# Antibody contacts on a sigma 54 modulation/S30EA-like protein

The target is a sigma 54 modulation/S30EA-like ribosomal protein from Actinocorallia, or possibly one domain of it. Its site is mostly helical, with leucines and alanines beside charged side chains.

Target: MGPVTVHPGNRITPAMAAHAEARVAELLDGLGEPVLDATVRLSVLPDRGLPRPARARVSVRLRGRRVRAHAQAASPHGAVELMRARLAERLLRLG

Starting antibody Fv: VH: EVQLVESGGGLVKPGGSLKLSCAASGFTFSDDSMSWVRQTPEKRLEWVATITAYEGSTYYPDSVKGRFTISRDNAKNSLYLQMSSLRSEDTAMYYCARAPPIGFLGFALDYWGQGTSVTVSS VL: EIVLTQSPALMAASPGEKVTITCSVSLSLRRQEMFWYQQKSETSPKPWIYGKSKLASGVPVRFSGSGSGTSYSLTISSMEAEDAATYYCQQSRLGRMTFGGGTKLEIK

Modelled complex:
Amino acid sequence: MGPVTVHPGNRITPAMAAHAEARVAELLDGLGEPVLDATVRLSVLPDRGLPRPARARVSVRLRGRRVRAHAQAASPHGAVELMRARLAERLLRLG
Amino acid sequence: EVQLVESGGGLVKPGGSLKLSCAASGFTFSDDSMSWVRQTPEKRLEWVATITAYEGSTYYPDSVKGRFTISRDNAKNSLYLQMSSLRSEDTAMYYCARAPPIGFLGFALDYWGQGTSVTVSS
Amino acid sequence: EIVLTQSPALMAASPGEKVTITCSVSLSLRRQEMFWYQQKSETSPKPWIYGKSKLASGVPVRFSGSGSGTSYSLTISSMEAEDAATYYCQQSRLGRMTFGGGTKLEIK
């Protein structure tokens, strides 16, 4: 399994970063081709009035291409799960 | 209660067209990938099309690619299959199915409608 | 591409007999999940076994699934009359689905 690196931003706990790492690694482990690297960026925007202040962003490098996904949600957990779902759909396009 | 109700089947001549509909209720339609699967008179099950929940990407086997188009209208909780250039081998019962992701990048079909019959005959 | 071959296509069993239905996959798939469906006359297929061995809701415990790599099985430990049906295996990888040809199971 290639490394999954999580870059937590402000207001992201170590437990949430570990969760994001685990959820993305689980998906990529089943892909069936080598993952050269994967980077996840996770943050919460400071504006309290925003309905979806949490952001999750992933970039996965494969041989000869890169796949990205992004999501916003009310919470970091929600952003990670939605980002993972979108990443899965984009990885499906490779088949 | 999850319900999927297909409609739009009928008798059509080779080369003709039909549009199938599937009305969904009892779940958040926009969060689920959806598929069409057909059952031939010989009782074989054949996957026909899938549309994904968030990106709206579509997938088809070679047997129908270029002739069939899956689409969805999330506001109406409806799934569609536009069929064209129909052939006798397209004769089947057509099922609408909910396709949640299971494990790695795969789909299971956890709810099926009762089907709508399509007959392609001269 | 991925072909599922079910065996046998047709079989019969007496009440109380052990039944085994097999599904061979043309390609060994990493972390592949196998799914099984039961279909009775004039009804749509129903989910029966998820993955290798998890029973769908309402499925009697006499049913089990097993297998790995290229060979998977559905087993009924003791045949009952209500188990007469057609059983289909299914796999899905990267958005594509294939089904086995079905096994029609009859009661003697």

All structures and binding effects here are computed predictions, not laboratory measurements. H: and L: mark the antibody's heavy and light chains, target residues have no prefix, and numbering is sequential along each chain. Each step modifies the current lead, initially the starting design, and only improvements carry forward.

## The heavy-chain loops and CDR-L1

Step 1 is H:T52N + H:L105A. H:T52 hydrogen-bonds to E89, while H:L105 rests against L27, A88, L91 and L92. The variant is predicted to bind less strongly than the current lead. It has no reliable pose, and either a disturbed hydrogen bond or lost hydrophobic bulk could be responsible.

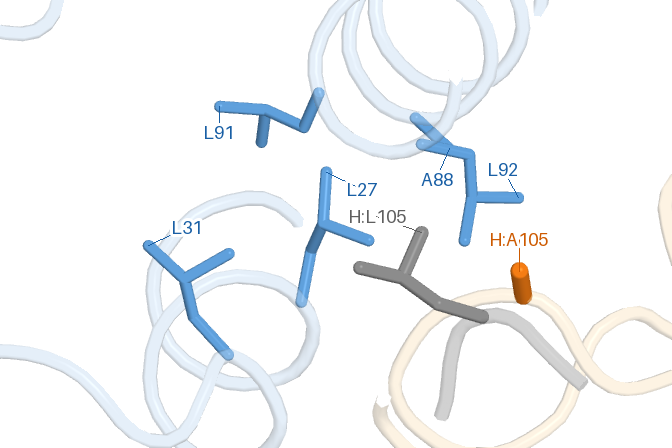
H:L105A is shown with L27, L31, A88, L91 and L92, with the old side chain gray, the new one orange and target residues blue. The close-ups each come from a single predicted structure, whose polar contacts are dashed; the text follows the consensus of the predictions, so the two can differ.

Step 2, H:S33N + H:L105E, changes the same leucine and a serine that grazes E89. Modelled binding seems weaker than for the current lead. The variant cannot be placed with confidence. A charge among target leucines is plausibly costly, though the substitutions are not tested separately.

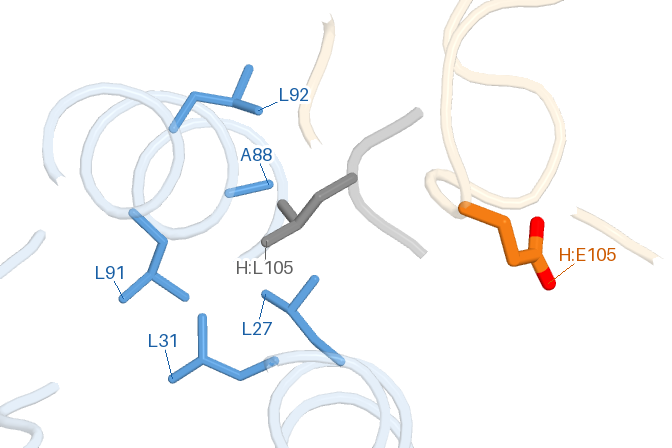
H:L105E is laid onto the earlier pose beside L27, L31, A88, L91 and L92.

Step 3, L:R30S, replaces an arginine that forms a salt bridge with D29 and hydrogen-bonds to its backbone. The predicted effect on binding is roughly neutral. Serine makes no lasting contact, while H:S57 now meets R93. The arginine appears dispensable.

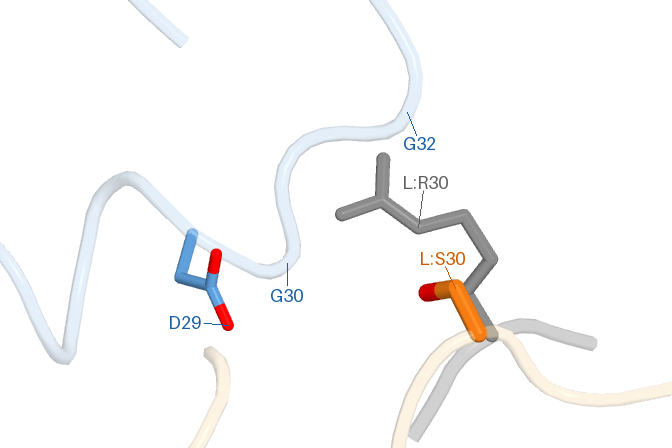
L:R30S is shown with D29, G30 and G32.

## CDR-H2 and CDR-H3 around E89

Step 4, H:E55D, shortens a glutamate that pairs with R90 and hydrogen-bonds to E89 through its backbone. This form is expected to grip the target less tightly. No dependable pose emerges, but since the charge is unchanged, reach may matter.

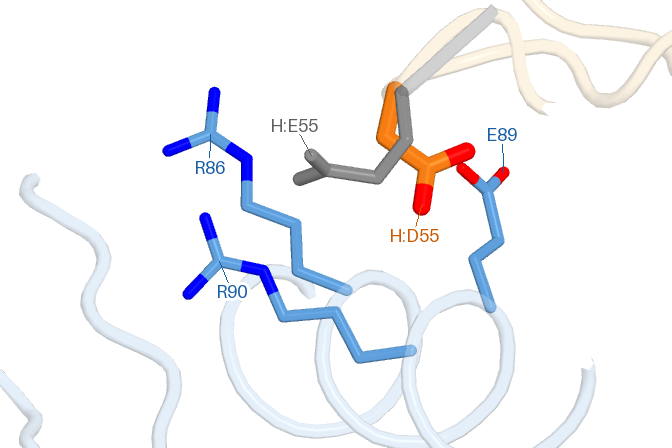
H:E55D is laid onto the earlier pose beside R86, E89 and R90.

Step 5, H:T52K, replaces the threonine that sits against E89 and hydrogen-bonds to it. Predicted affinity falls sharply. The new contacts are uncertain. Although lysine complements the charge of E89, it is probably too long for this spot.

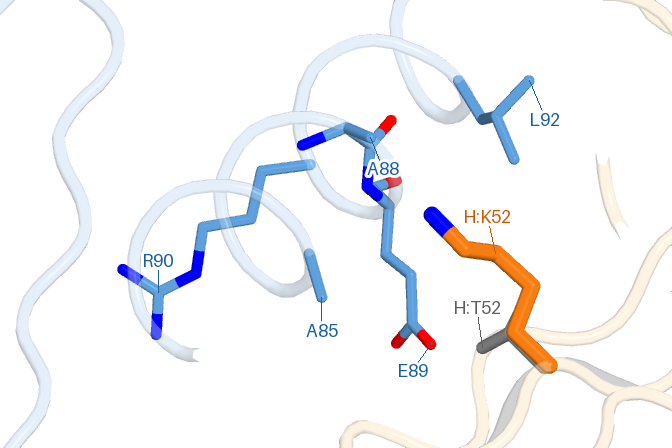
H:T52K is laid onto the earlier pose beside A85, A88, E89, R90 and L92.

Step 6 is H:A53D + H:Y54I. Both original residues hydrogen-bond to E89 through their backbones, and the tyrosine lies across L82, A85, R86 and E89. The variant is computed to bind far less strongly than the current lead. Its pose is unresolved; repulsion from E89 and loss of the ring are both plausible causes.

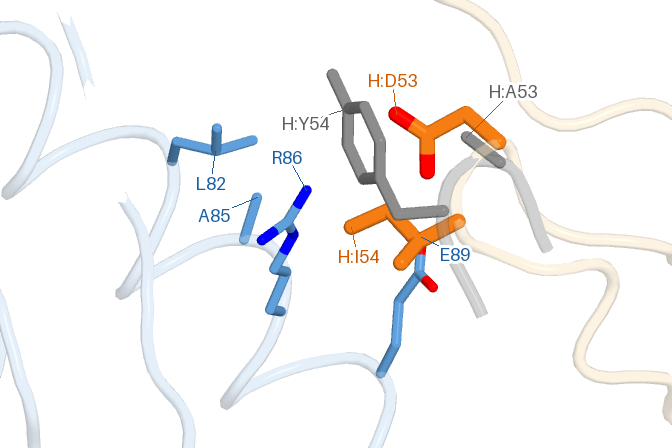
H:A53D + H:Y54I is laid onto the earlier pose beside L82, A85, R86 and E89.

Step 7, H:P101L, changes a CDR-H3 proline with no persistent target contact. Predicted binding strength is higher, and this variant becomes the current lead. The leucine lies against A88 and L92, probably extending the hydrophobic contact made by H:L105. H:S57 also gains contact with R93.

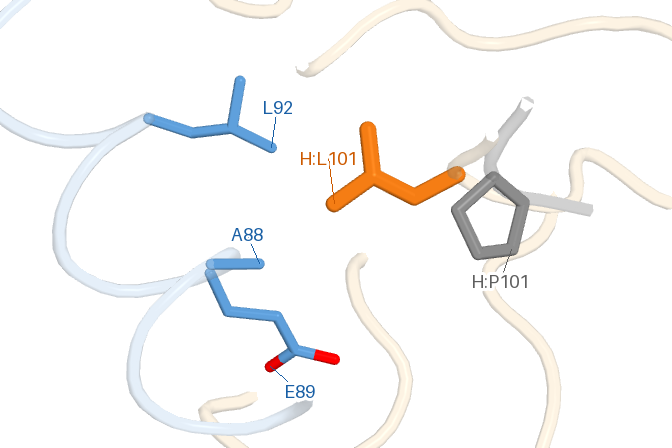
H:P101L is shown with A88, E89 and L92.

Step 8, H:A53E, replaces the alanine whose backbone bonds to E89. The computed effect is a large reduction in binding. There is no trustworthy pose, but both variants with an acid here fare badly, consistent with repulsion from E89.

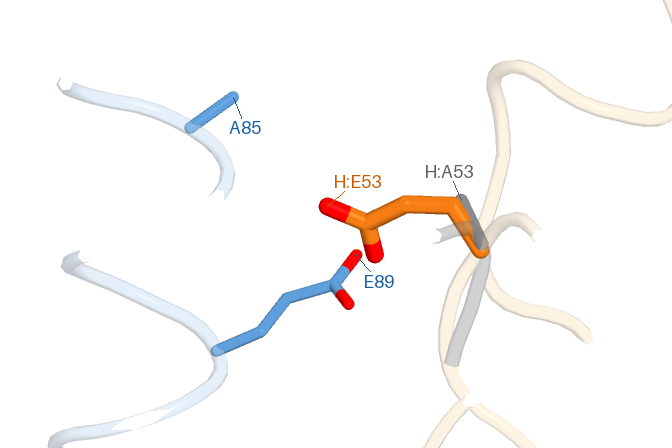
H:A53E is laid onto the earlier pose beside A85 and E89.

Step 9, H:L101W, enlarges the residue touching A88 and L92. This form is predicted to hold the target less tightly. Tryptophan contacts L27 and A88 but leaves L92. Elsewhere, the H:G103 backbone bonds to R84 and H:L105 reaches L31. These additions apparently do not make up for leucine's fit against L92.

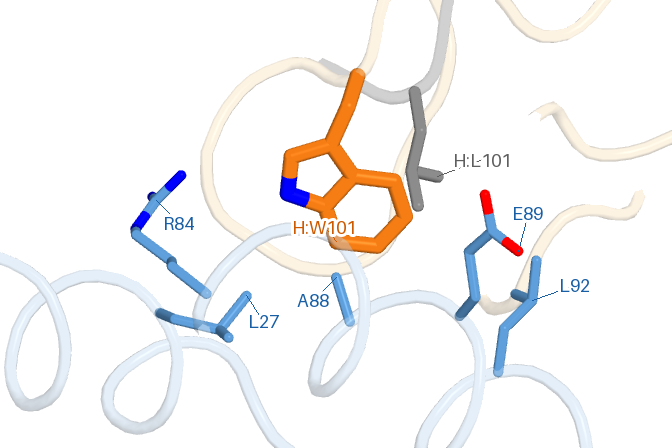
H:L101W is shown with L27, R84, A88, E89 and L92.

## Around R93 and D29

Step 10, H:Y59D, replaces a tyrosine that leans on L92 and hydrogen-bonds to the R93 backbone. Modelled affinity falls. Aspartate only brushes target L94 and G95, the pose shifts, and R93 loses both a salt bridge with H:E55 and contact with H:S57. The ring may help position CDR-H2.

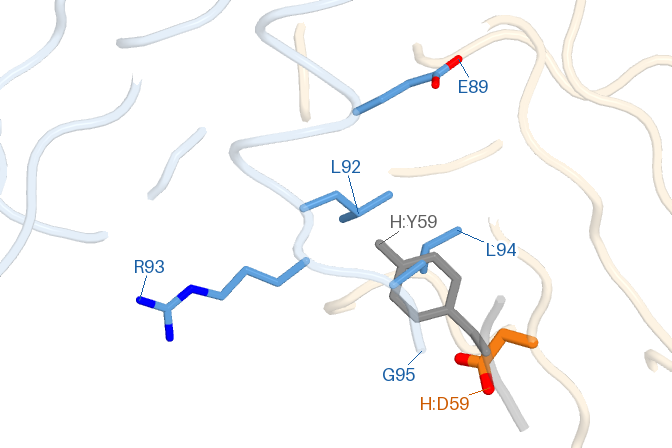
H:Y59D is shown with target E89, L92, R93, L94 and G95.

Step 11, L:R31Y, changes an arginine that forms a salt bridge with D29 in the current lead. The variant is predicted to bind about as strongly. Tyrosine rests on D29 and G30, perhaps trading the charge pair for packing of similar value.

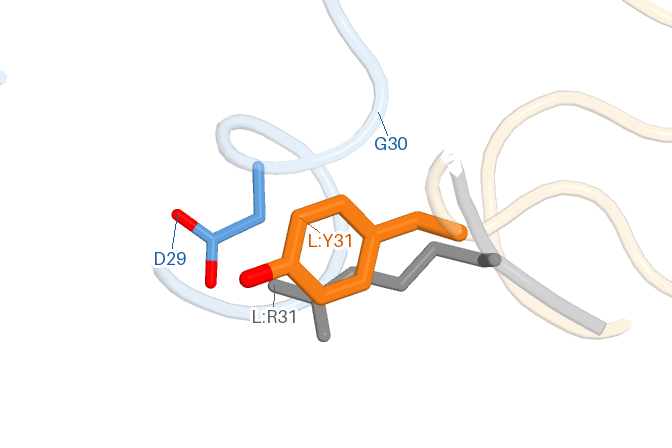
L:R31Y is shown with D29 and G30, with the old binder laid onto the new pose.

Step 12, H:G56P, replaces a glycine in marginal contact with E89. Computed binding strength is far lower than for the current lead. No clear pose is found. Proline restricts the backbone and may distort the turn that presents the neighbouring residues to E89.

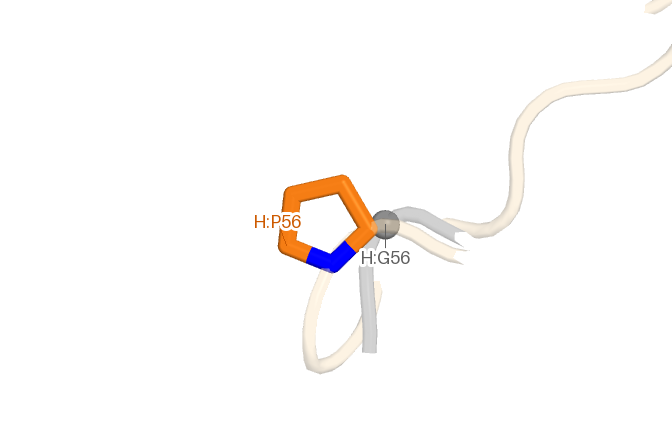
H:G56P is laid onto the earlier pose, with no target residue near enough to draw.

Step 13 is H:S57D + L:L94N. The serine touches R93, and the leucine touches G95. The predicted effect on binding is a large improvement, making this the current lead. H:D57 forms a salt bridge with R93, and L:N94 stays against G95. H:E55 now also lies against R93 and L:R31 against G30, while H:Y59 loses its hydrogen bond. The new charge pair is a likely contributor, but neither substitution is tested alone.

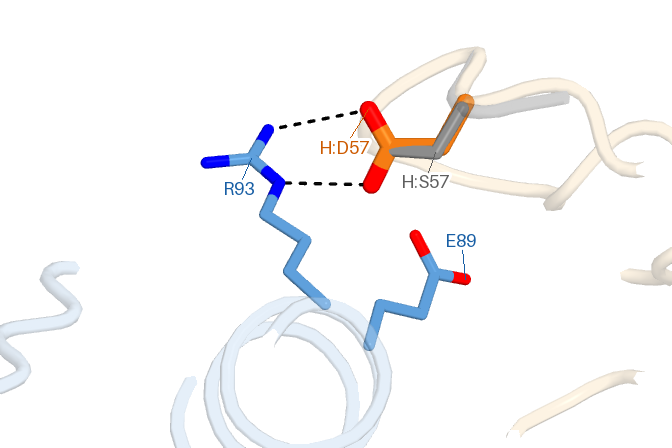
H:S57D is shown with E89 and R93.

## The arginine cluster and the rim

Step 14 is H:Y54F + H:E55Y. The tyrosine covers L82, A85, R86 and E89, and the glutamate now forms salt bridges with R86, R90 and R93. This form is expected to grip far less tightly. H:F54 retains only R86 and E89, while H:Y55 hydrogen-bonds to R90 but cannot form salt bridges. H:D31 gains contact with L82, H:L105 loses L27, and L:N94 loses G95. Lost charge pairing is a plausible cause, though the missing hydroxyl at H:54 may contribute.

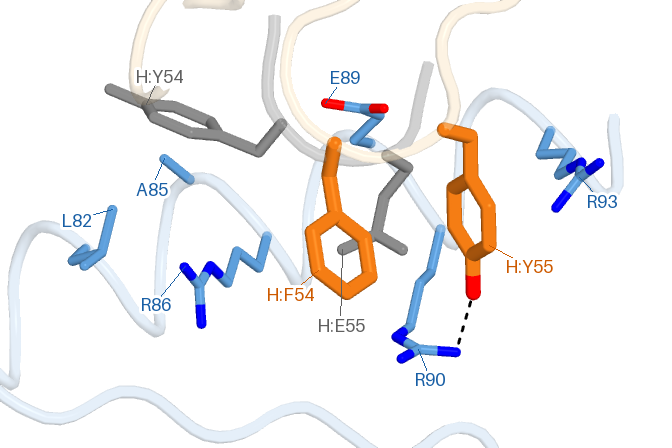
H:Y54F + H:E55Y is shown with L82, A85, R86, E89, R90 and R93.

Step 15 is H:G103I + H:F104N. The glycine has no stable contact, and the phenylalanine rests on G30. Predicted affinity stays about where it was. H:I103 skims E26 and H:N104 skims G30, while H:L101 gains E89 and L:R31 loses G30. This rim seems to contribute little, unless the changes offset each other.

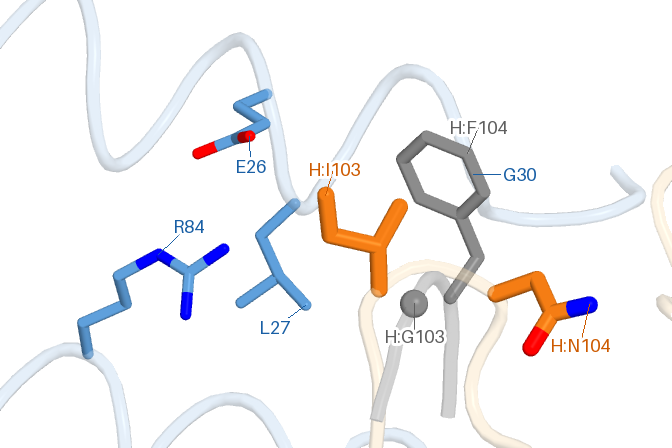
H:G103I + H:F104N is shown with E26, L27, G30 and R84.

Step 16, H:S33G, removes a side chain that scarcely reaches E89. The variant is modelled to bind about as strongly as the current lead. Glycine makes no consistent contact, suggesting that the serine adds little.

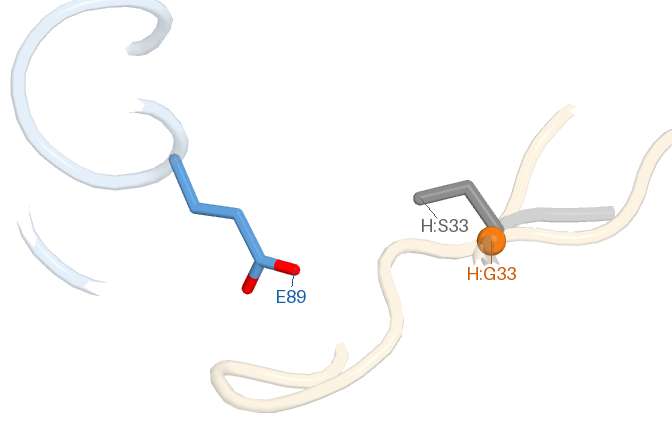
H:S33G is shown with E89.

## What the target wants

The best design overall carries H:P101L + H:S57D + L:L94N. Its interface is confidently modelled, and it is predicted to bind far more strongly than the starting design.

Final design: VH: EVQLVESGGGLVKPGGSLKLSCAASGFTFSDDSMSWVRQTPEKRLEWVATITAYEGDTYYPDSVKGRFTISRDNAKNSLYLQMSSLRSEDTAMYYCARAPLIGFLGFALDYWGQGTSVTVSS VL: EIVLTQSPALMAASPGEKVTITCSVSLSLRRQEMFWYQQKSETSPKPWIYGKSKLASGVPVRFSGSGSGTSYSLTISSMEAEDAATYYCQQSRNGRMTFGGGTKLEIK

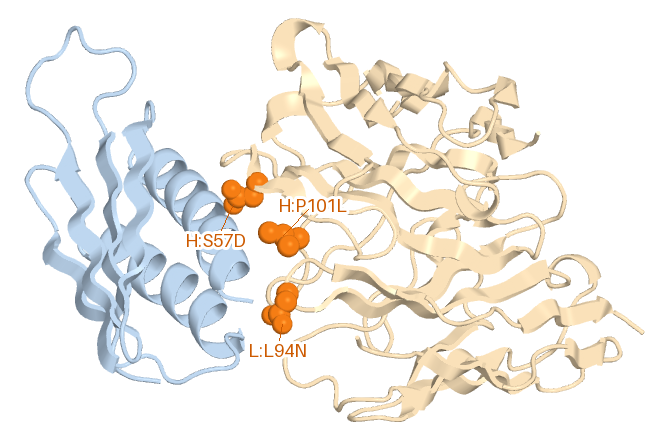
The final complex shows the target in pale blue and the binder in pale orange, with side chains that differ from the start as orange spheres.

The predictions favor a CDR-H2 that surrounds E89 with hydrogen bonds, using threonine at H:52 and the backbone of H:53 to H:55. Alanine suits H:53, tyrosine H:54 and glycine H:56. Acids are favored where they face arginines: glutamate at H:55 for R86, R90 and R93, and probably aspartate at H:57 for R93, though that is seen only alongside L:N94.

The hydrophobic patch of L27, A88 and L92 favors leucines at H:101 and H:105, with tyrosine retained at H:59. H:F107 also contacts L92 but is untested. L:30, L:31, H:33, H:103 and H:104 appear to tolerate some change.

The predictions argue against acids at H:53 or H:59, lysine at H:52, a shorter acid at H:55, proline at H:56 and tryptophan at H:101. Paired substitutions also caution against removing the charge at H:55 and against shrinking or charging H:105.